A binder for this DinB family protein from Membranihabitans faces a chemical problem: the site mixes greasy methionines and phenylalanines with glutamates and basic side chains, spread over helices and loops. Covering the nonpolar patches is favorable, but stripping water from the neighboring charges is costly unless they find partners.

The target sequence: MIHKYPYRIHKPGHNQFPNHLQPYVKLVETNEGFEALMEGATEFMAMLSVLPPEKMGYSYQRDKWTVQDVLMHMIDTERMFQNRALRISRKESRALSGFDQDKYVKNLPNIVRSIESIRDEYETVRKGTFLLFAGLTKVEMKLQGRVSNYTLTLPSIPFIIAGHEIHHLNILKERYNIQDIHPTSL

The starting design, a helical minibinder of 63 residues: MSDDDDAQSLRLARRALRYLKRLAKEAGASPEEVARLLAPLRDFLMFVLGIKESAFRKIERED

Co-folded model of the target and the binder:
């Protein structure tokens, strides 16, 4: 499937996804969806390469997510959007449910994950996303579905996934002081 | 197997490598720091895209 000739996933217009997802789509510089997934993955992998393992349990404020929580939230969110992409591509007629991200993070298993374990899960999930879209055609790129009270087109999903992870990687850099490539030399 | 799918996978690999180099430049990373980031990215791209290591190393040298 990856060895097949993939089509181009064009960046969606504003009417192809709800306004509350615009801040994520906006962060994606490329106009091609497979490129978006690869650029987001490049940023994620760069972050993991510089992330001190002792920071996994760190939070900058008592009621904020830990670094591990943020990483797992990005992976969980991709799994949710994978499921939405699958169901839209199969022309699911019922509205797809939303999800409560705070509840999902609150209910993460109470274990410490190694960076390697998180990397392995991230890579596996991202490959699943890539293979899912590589197994579609430009015919499916005209499909849309309802999610809760809004409409979502299939081509918007790679951009939402990539933009959402870039957003959280920026939070890790800015609020958690995690450098993405070049650790502070002090 | 060596067809247009390989060309598309190589296109995506080139794009990811250029993006990494841009991130490294913006962060002021040394060549040694870039090299340490390169191996995990290469492994990931080989895993996801199914490209050969030799093809990826050729792309690395194009810059």
């Amino acid at each position: 499937m990856i060895h097949k000739y993939p089509y181009r996933i064009h960046k969606p217009g504003h009417n192809q996804f709800p306004n509350h997802l615009q801040p994520y789509v906006k962060l994606v510089e490329t106009n091609e969806g497979f490129e978006a997934l690869m650029e987001g993955a490049t940023e994620f992998m760069a972050m993991l390469s510089v992330l001190p393992p002792e920071k996994m349990g760190y939070s900058y404020q008592r009621d904020k997510w830990t670094v591990q929580d943020v990483l797992m939230h990005m992976i969980d969110t991709e799994r949710m959007f994978q499921n939405r992409a699958l169901r839209i591509s199969r022309k699911e007629s019922r509205a797809l449910s939303g999800f409560d991200q705070d509840k999902y993070v609150k209910n993460l298993p109470n274990i410490v994950r190694s960076i390697e374990s998180i990397r392995d899960e991230y890579e596996t999930v991202r490959k699943g996303t890539f293979l899912l879209f590589a197994g579609l055609t430009k015919v499916e790129m005209k499909l849309q579905g309802r999610v809760s009270n809004y409409t979502l087109t299939l081509p918007s999903i790679p951009f939402i996934i990539a933009g959402h992870e870039i957003h959280h990687l920026n939070i890790l850099k800015e609020r958690y002081n995690i450098q993405d490539i070049h650790p502070t030399s002090l | 197997m060596s067809d247009d799918d390989d060309a598309q996978s190589l296109r995506l690999a080139r794009r990811a490598l250029r993006y990494l180099k841009r991130l490294a430049k913006e962060a002021g990373a040394s060549p040694e720091e870039v090299a340490r980031l390169l191996a995990p990215l290469r492994d990931f791209l080989m895993f996801v895209l199914g490209i050969k290591e030799s093809a990826f190393r050729k792309i690395e040298r194009e810059d």

All structures and binding outcomes here are computed predictions, with no experimental measurements behind them. Each design applies a few swaps to the best design so far, initially the starting one, and swapped residues always belong to the binder.

Would Tyr19→Asn and Phe44→Ile be worth keeping? Tyr19, in the first helix, lies against target Glu39, Thr42 and Glu43, hydrogen bonding to the last. Phe44, in the second, contacts target Ala41, Met45, Glu123 and Arg126. No, predicted binding declines sharply. The complex cannot be placed with confidence, so the new contacts are unknown. Losing two broad rings probably removes too much contact, though their shares cannot be separated.

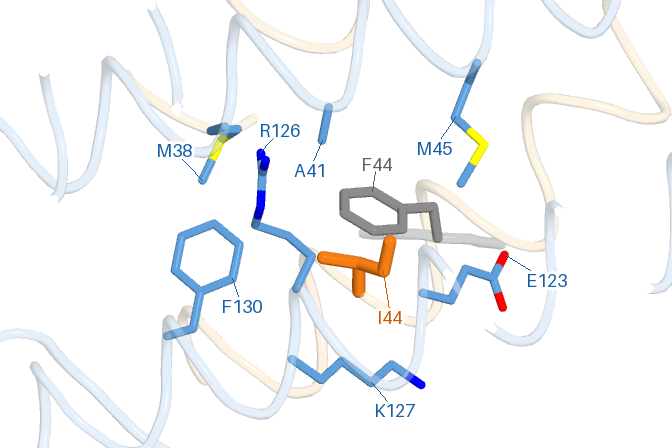
Phe44→Ile near target Met45, Glu123 and Arg126, with the old side chain gray, the new one orange and target residues blue. Here and below, any dashes link polar atoms that lie close in one sampled model; the text goes by what most predictions agree on, which may be fewer bonds.

How do Leu12→Gln and Glu33→Asn alter the interaction? Leu12 rests on target Phe34, Glu35 and Met38, while Glu33, in the second helix, hydrogen bonds to target His182. The modelled interaction is diminished. The binder shifts, with Gln12 meeting target Ile2 and Asn33 bonding to the backbone of target Leu186. A polar amide may suit leucine's largely greasy patch poorly.

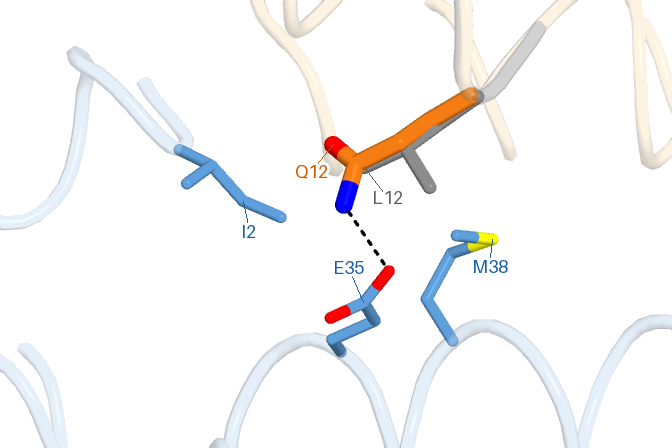
Leu12→Gln near target Ile2, Glu35 and Met38, with the old binder overlaid on the new pose.

What would you expect from Asp6→Gln and Arg11→Phe? Asp6 has no steady partner, while Arg11 forms salt bridges with target Glu32 and Glu35 but sits near target Arg8. Expect roughly unchanged binding. Gln6 stays free and Phe11 only grazes target Glu35. Relief from the like charge may offset the lost salt bridges.

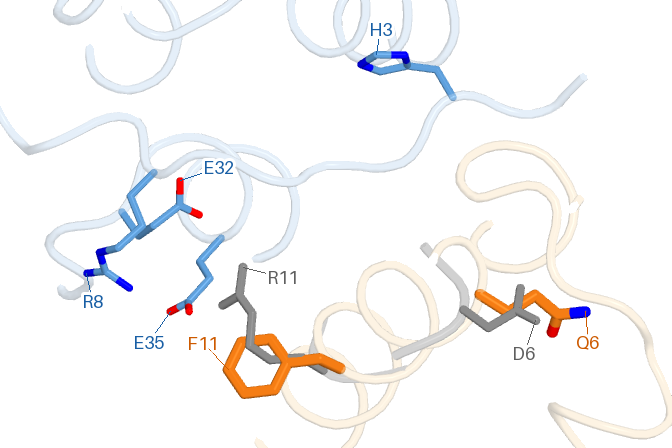
Arg11→Phe and Asp6→Gln with target His3, Arg8, Glu32 and Glu35.

Is a design with Gln8→Val and Tyr19→Ser worth adopting? Gln8, in the first helix, skims target Pro6, Tyr7 and Arg8, and Tyr19 spans target Glu39, Thr42 and Glu43. No, predicted binding declines. Val8 meets target Tyr5, but Ser19 hardly reaches tyrosine's former partners, and binder Arg22 loses its salt bridge to target Glu29. Serine keeps a hydroxyl, yet seems too short to deliver it to target Glu43.

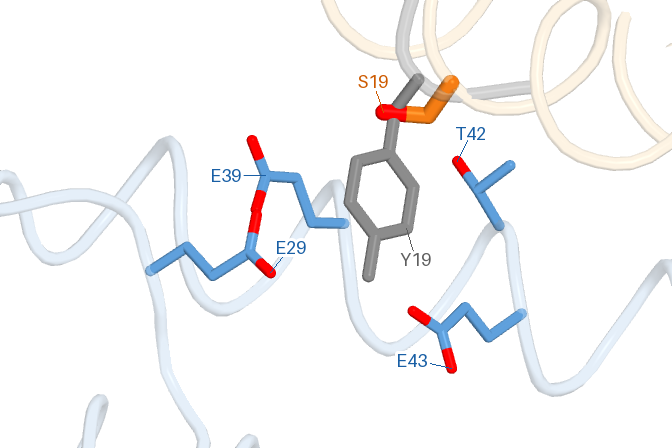
Tyr19→Ser beside target Glu29, Glu39, Thr42 and Glu43.

What do Asp5→Ser and Leu12→Met do to the interaction? Asp5 leans on target Lys4, and Leu12 on target Phe34, Glu35 and Met38. It weakens in the prediction. Ser5 keeps its partner, while Met12 trades target Met38 for Tyr5. With glutamine also appearing in a weaker design, position 12 may need leucine's branched shape as well as its greasiness.

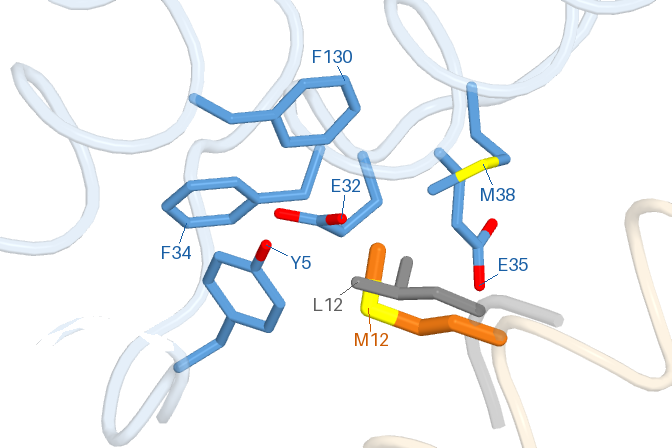
Leu12→Met among target Tyr5, Phe34, Glu35 and Met38.

What should follow from Gln8→Tyr and Gly50→Arg? Gln8 brushes target residues 6 to 8, and Gly50, in the loop after the second helix, brushes target Ile2 and His3. Expect much weaker binding. Tyr8 meets target Tyr5, and Arg50 reaches target Ile2 and Lys4, bonding to the latter's backbone. However, the binder shifts and loses contacts with target Glu29, Phe34 and Ile181, suggesting that the added bulk disturbs the wider fit.

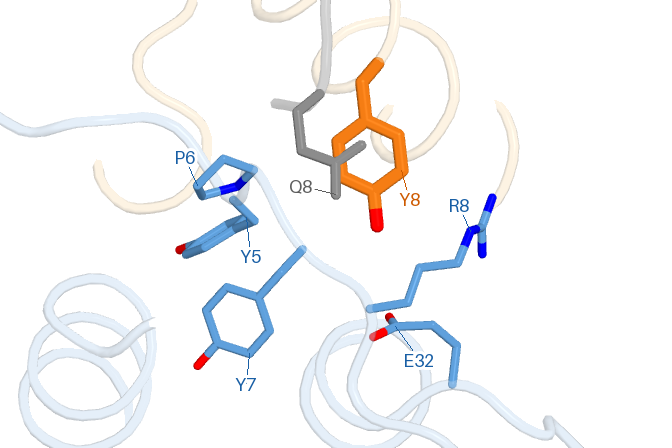
Gln8→Tyr beside target Tyr5, Pro6, Tyr7 and Arg8.

Would Ala27→Gly and Leu37→Met be worth keeping? Ala27, late in the first helix, skims target Asp180, Ile181 and His182, while Leu37, in the second, rests on target Ile181. Not especially; predicted binding barely changes. Gly27 grazes target His182, and Met37 keeps leucine's partner, apparently an even exchange of nonpolar side chains.

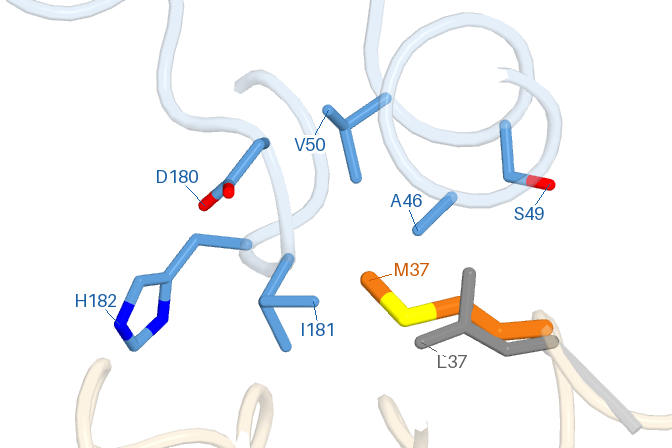
Leu37→Met near target Ala46, Ser49, Val50 and Ile181.

How do Asp4→Glu and Arg22→Leu affect the interaction? In the first helix, Asp4 has no lasting contact, and Arg22 pairs with target Glu29. The computed interaction is diminished. Neither new residue finds a steady partner. Since the first swap conserves charge, the lost salt bridge is the likelier cause.

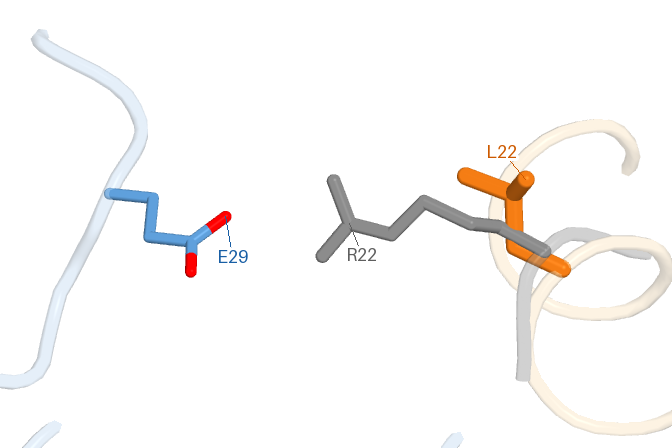
Arg22→Leu opposite target Glu29.

What would you expect from Glu33→Met and Leu37→Tyr? Glu33 hydrogen bonds to target His182, and Leu37 touches target Ile181. Expect about the same binding. Met33 only brushes the histidine, while Tyr37 settles on target Ser49 and Val50. This edge of the site seems to accept alternative contacts.

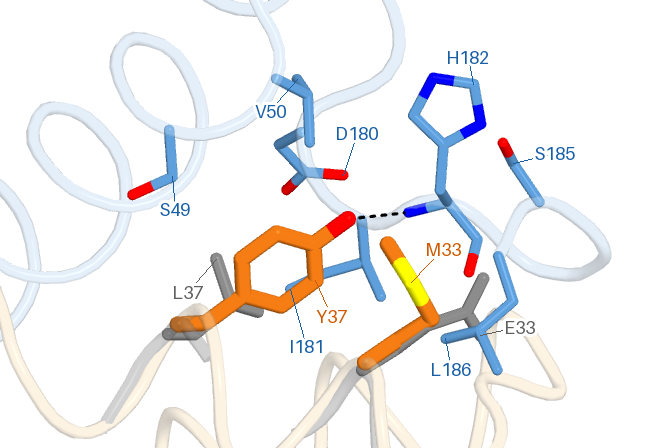
Leu37→Tyr and Glu33→Met near target Ser49, Val50, Ile181 and His182.

Is a design with Asp5→Ala, Gln8→Phe and Leu37→Met worth adopting? The old residues touch target Lys4, lightly touch target residues 6 to 8, and touch target Ile181, respectively. Yes, predicted binding improves, making this the best design so far. Ala5 grazes target Ile2, Phe8 nestles against target Tyr5 and Phe34, and Met37 adds target Ala46 and Ser49. Aromatic packing is a plausible contributor, though no swap can be credited alone.

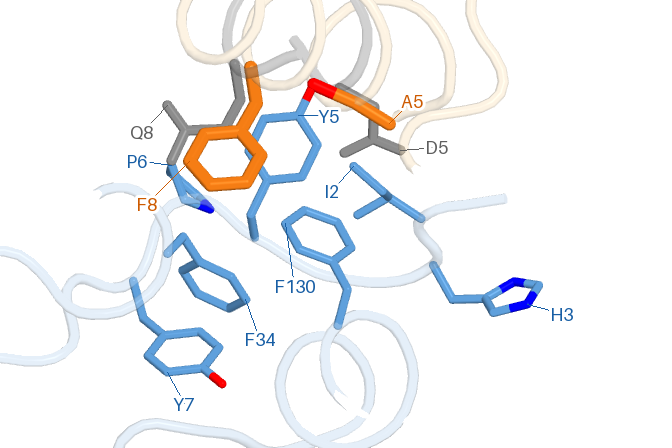
Gln8→Phe and Asp5→Ala near target Ile2, Tyr5, Pro6 and Phe34.

How do Leu23→Val and Leu41→Phe change the interaction? Leu23, in the first helix, rests on target Glu43, and Leu41, in the second, on target Thr42. They leave it essentially unaltered in the prediction. The binder shifts, placing Val23 on target Ala46 and Phe41 on target Met45. Contacts gained and lost elsewhere may roughly cancel.

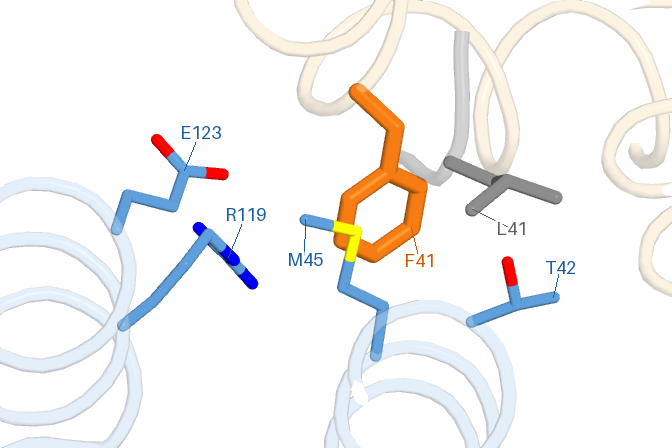
Leu41→Phe near target Thr42, Met45, Arg119 and Glu123.

What would you expect from Asp6→Glu and Met37→Leu? Asp6 has no steady partner, while Met37 touches target Ala46, Ser49 and Ile181. Expect stronger binding, and both swaps are carried forward. Glu6 remains free and Leu37 gives up target Ser49, so the local contacts do not explain the gain. Elsewhere, binder Arg15 regains a salt bridge to target Glu39, which may help.

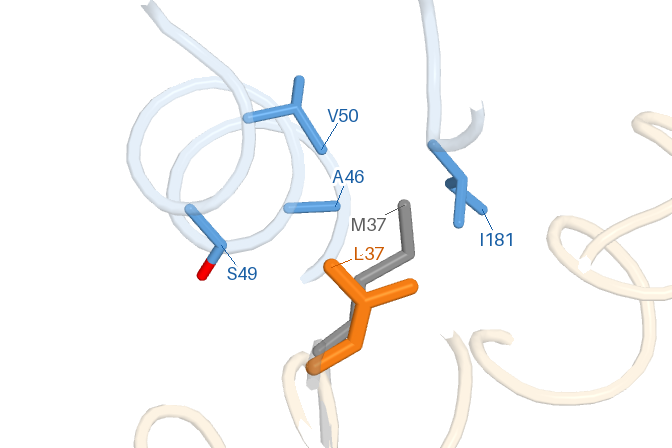
Met37→Leu beside target Ala46, Ser49, Val50 and Ile181.

Would Ala27→Lys, Pro40→Gly and Glu62→Ala be worth keeping? Ala27 now rests on target Ile181, Pro40 in the second helix skims target Met45 and Ser49, and Glu62 in the third has no steady contact. Not especially; predicted binding barely moves. Gly40 grazes target Met45 and Ala62 stays free. Lys27 keeps the isoleucine contact and pairs with target Asp180, but nearby target Lys173 may cancel that benefit.

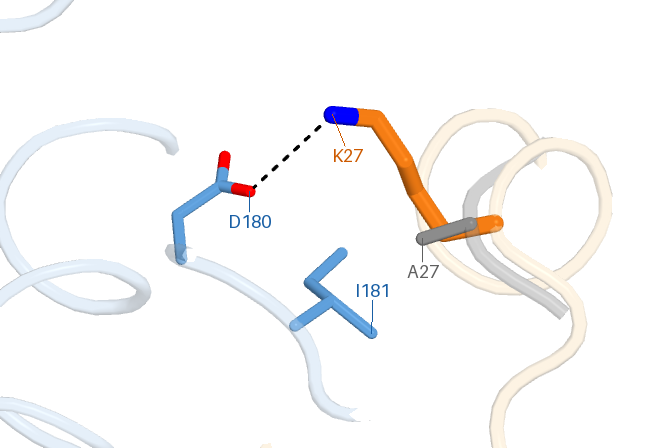
Ala27→Lys beside target Asp180 and Ile181.

How does combining Tyr19→Ser with Ala27→Lys alter the interaction? Tyr19 covers target Glu39, Thr42 and Glu43, and Ala27 touches target Ile181. The modelled interaction is greatly diminished. Lys27 keeps that contact, but Ser19 again falls short and loses the hydrogen bond. Because the lysine was tolerated in the previous design, suspicion falls mainly on the missing tyrosine.

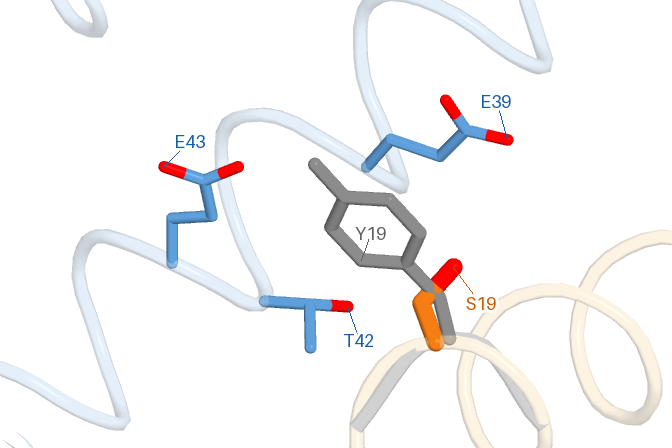
Tyr19→Ser facing target Glu39, Thr42 and Glu43.

What should follow from Met1→Tyr and Ile59→Met? The binder's Met1 touches the target's own Met1, and Ile59, in the third helix, has no steady partner. Expect stronger binding, making this the best design so far. Neither new residue holds a target contact, so any effect is presumably indirect. Binder Val48 does gain target Arg126, and binder Leu49 gains target Met38.

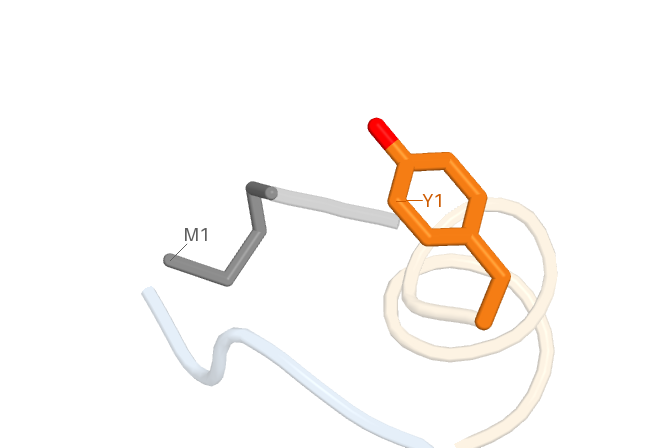
Met1→Tyr, with the old binder overlaid on the new pose and no target residue close enough to draw.

Is a design with Arg15→Lys and Ala27→Lys worth adopting? Arg15, in the first helix, lies along target Glu35 and forms a salt bridge with it, while Ala27 touches target Ile181. No, predicted binding declines steeply. Lys15 pairs with target Glu35 and Glu39, and Lys27 contacts target Asp180 and Ile181, yet the binder shifts and loses contacts with the target's N-terminal loop. Arginine's flat tip may set the helix's position better than lysine can, though Lys27 could share responsibility.

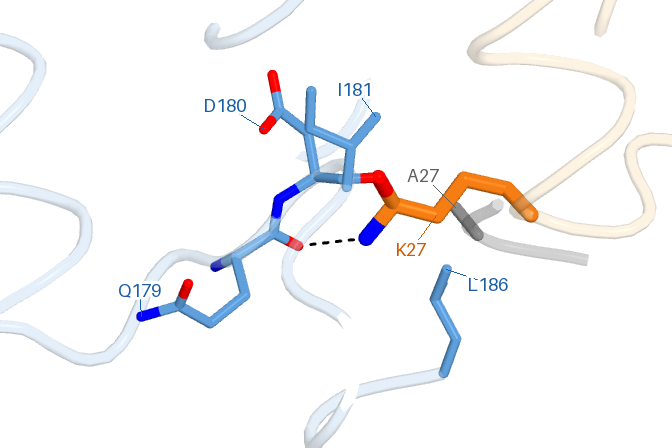
Ala27→Lys near target Gln179, Asp180 and Ile181, with the old binder overlaid on the new pose.

How do Phe8→Val and Ala29→Phe affect the interaction? Phe8 now contacts target Ile2, Tyr5, Pro6, Phe34 and Phe130, while Ala29, in the loop after the first helix, has no steady partner. The predicted interaction is about the same. Val8 retains only target Tyr5, but Phe29 reaches target Val50, Gln179 and Ile181. Packing gained at one end may repay packing lost at the other.

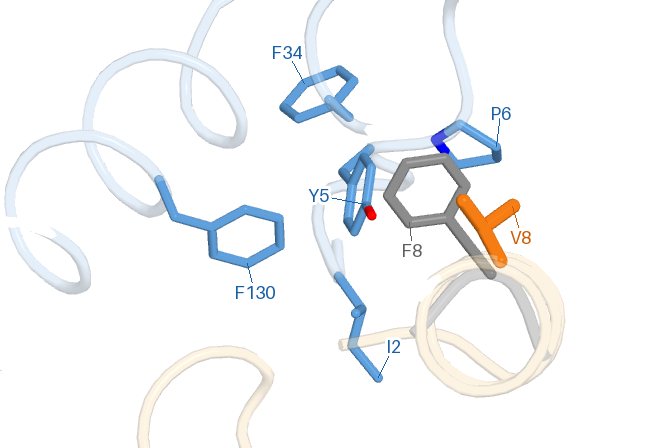
Phe8→Val among target Ile2, Tyr5, Pro6, Phe34 and Phe130.

The best design overall carries Met1→Tyr, Asp5→Ala, Asp6→Glu, Gln8→Phe and Ile59→Met. It is predicted to bind far better than the start, with a confidently modelled interface.

Its sequence: YSDDAEAFSLRLARRALRYLKRLAKEAGASPEEVARLLAPLRDFLMFVLGIKESAFRKMERED

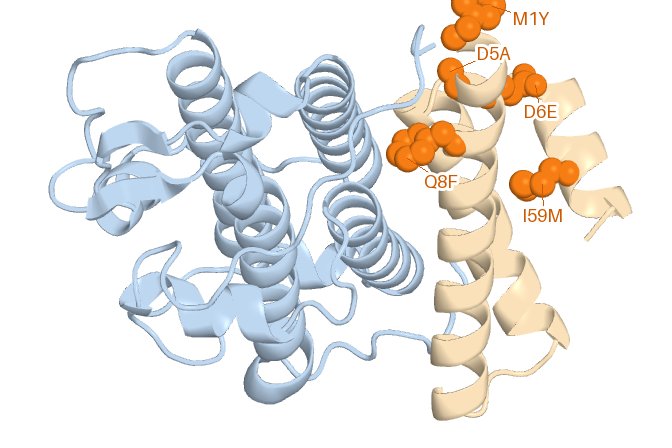
The final complex, with the target pale blue, the binder pale orange and side chains that differ from the start as orange spheres.

The predictions favor a binder that lays large side chains across the target's helices: Tyr19 along target Glu39, Thr42 and Glu43, Leu12 on target Phe34 and Met38, and Phe44 between target Met45 and Arg126. Binder Phe47, Val48 and Leu49, never varied, extend this cover over target Lys127 and Phe130. Phenylalanine at binder position 8 suits the cluster around target Tyr5 and Phe34, though it may not be indispensable. Arginines at binder positions 15 and 22 are favored for meeting target Glu35 and Glu29, while binder positions 11, 33 and 37 appear more forgiving.

Although every swap came paired with others, the predictions argue against shortening binder Tyr19, replacing binder Leu12 or those two arginines, and adding bulk at binder Gly50 together with tyrosine at position 8. New local contacts seem to offer little when they displace the rest of the interface.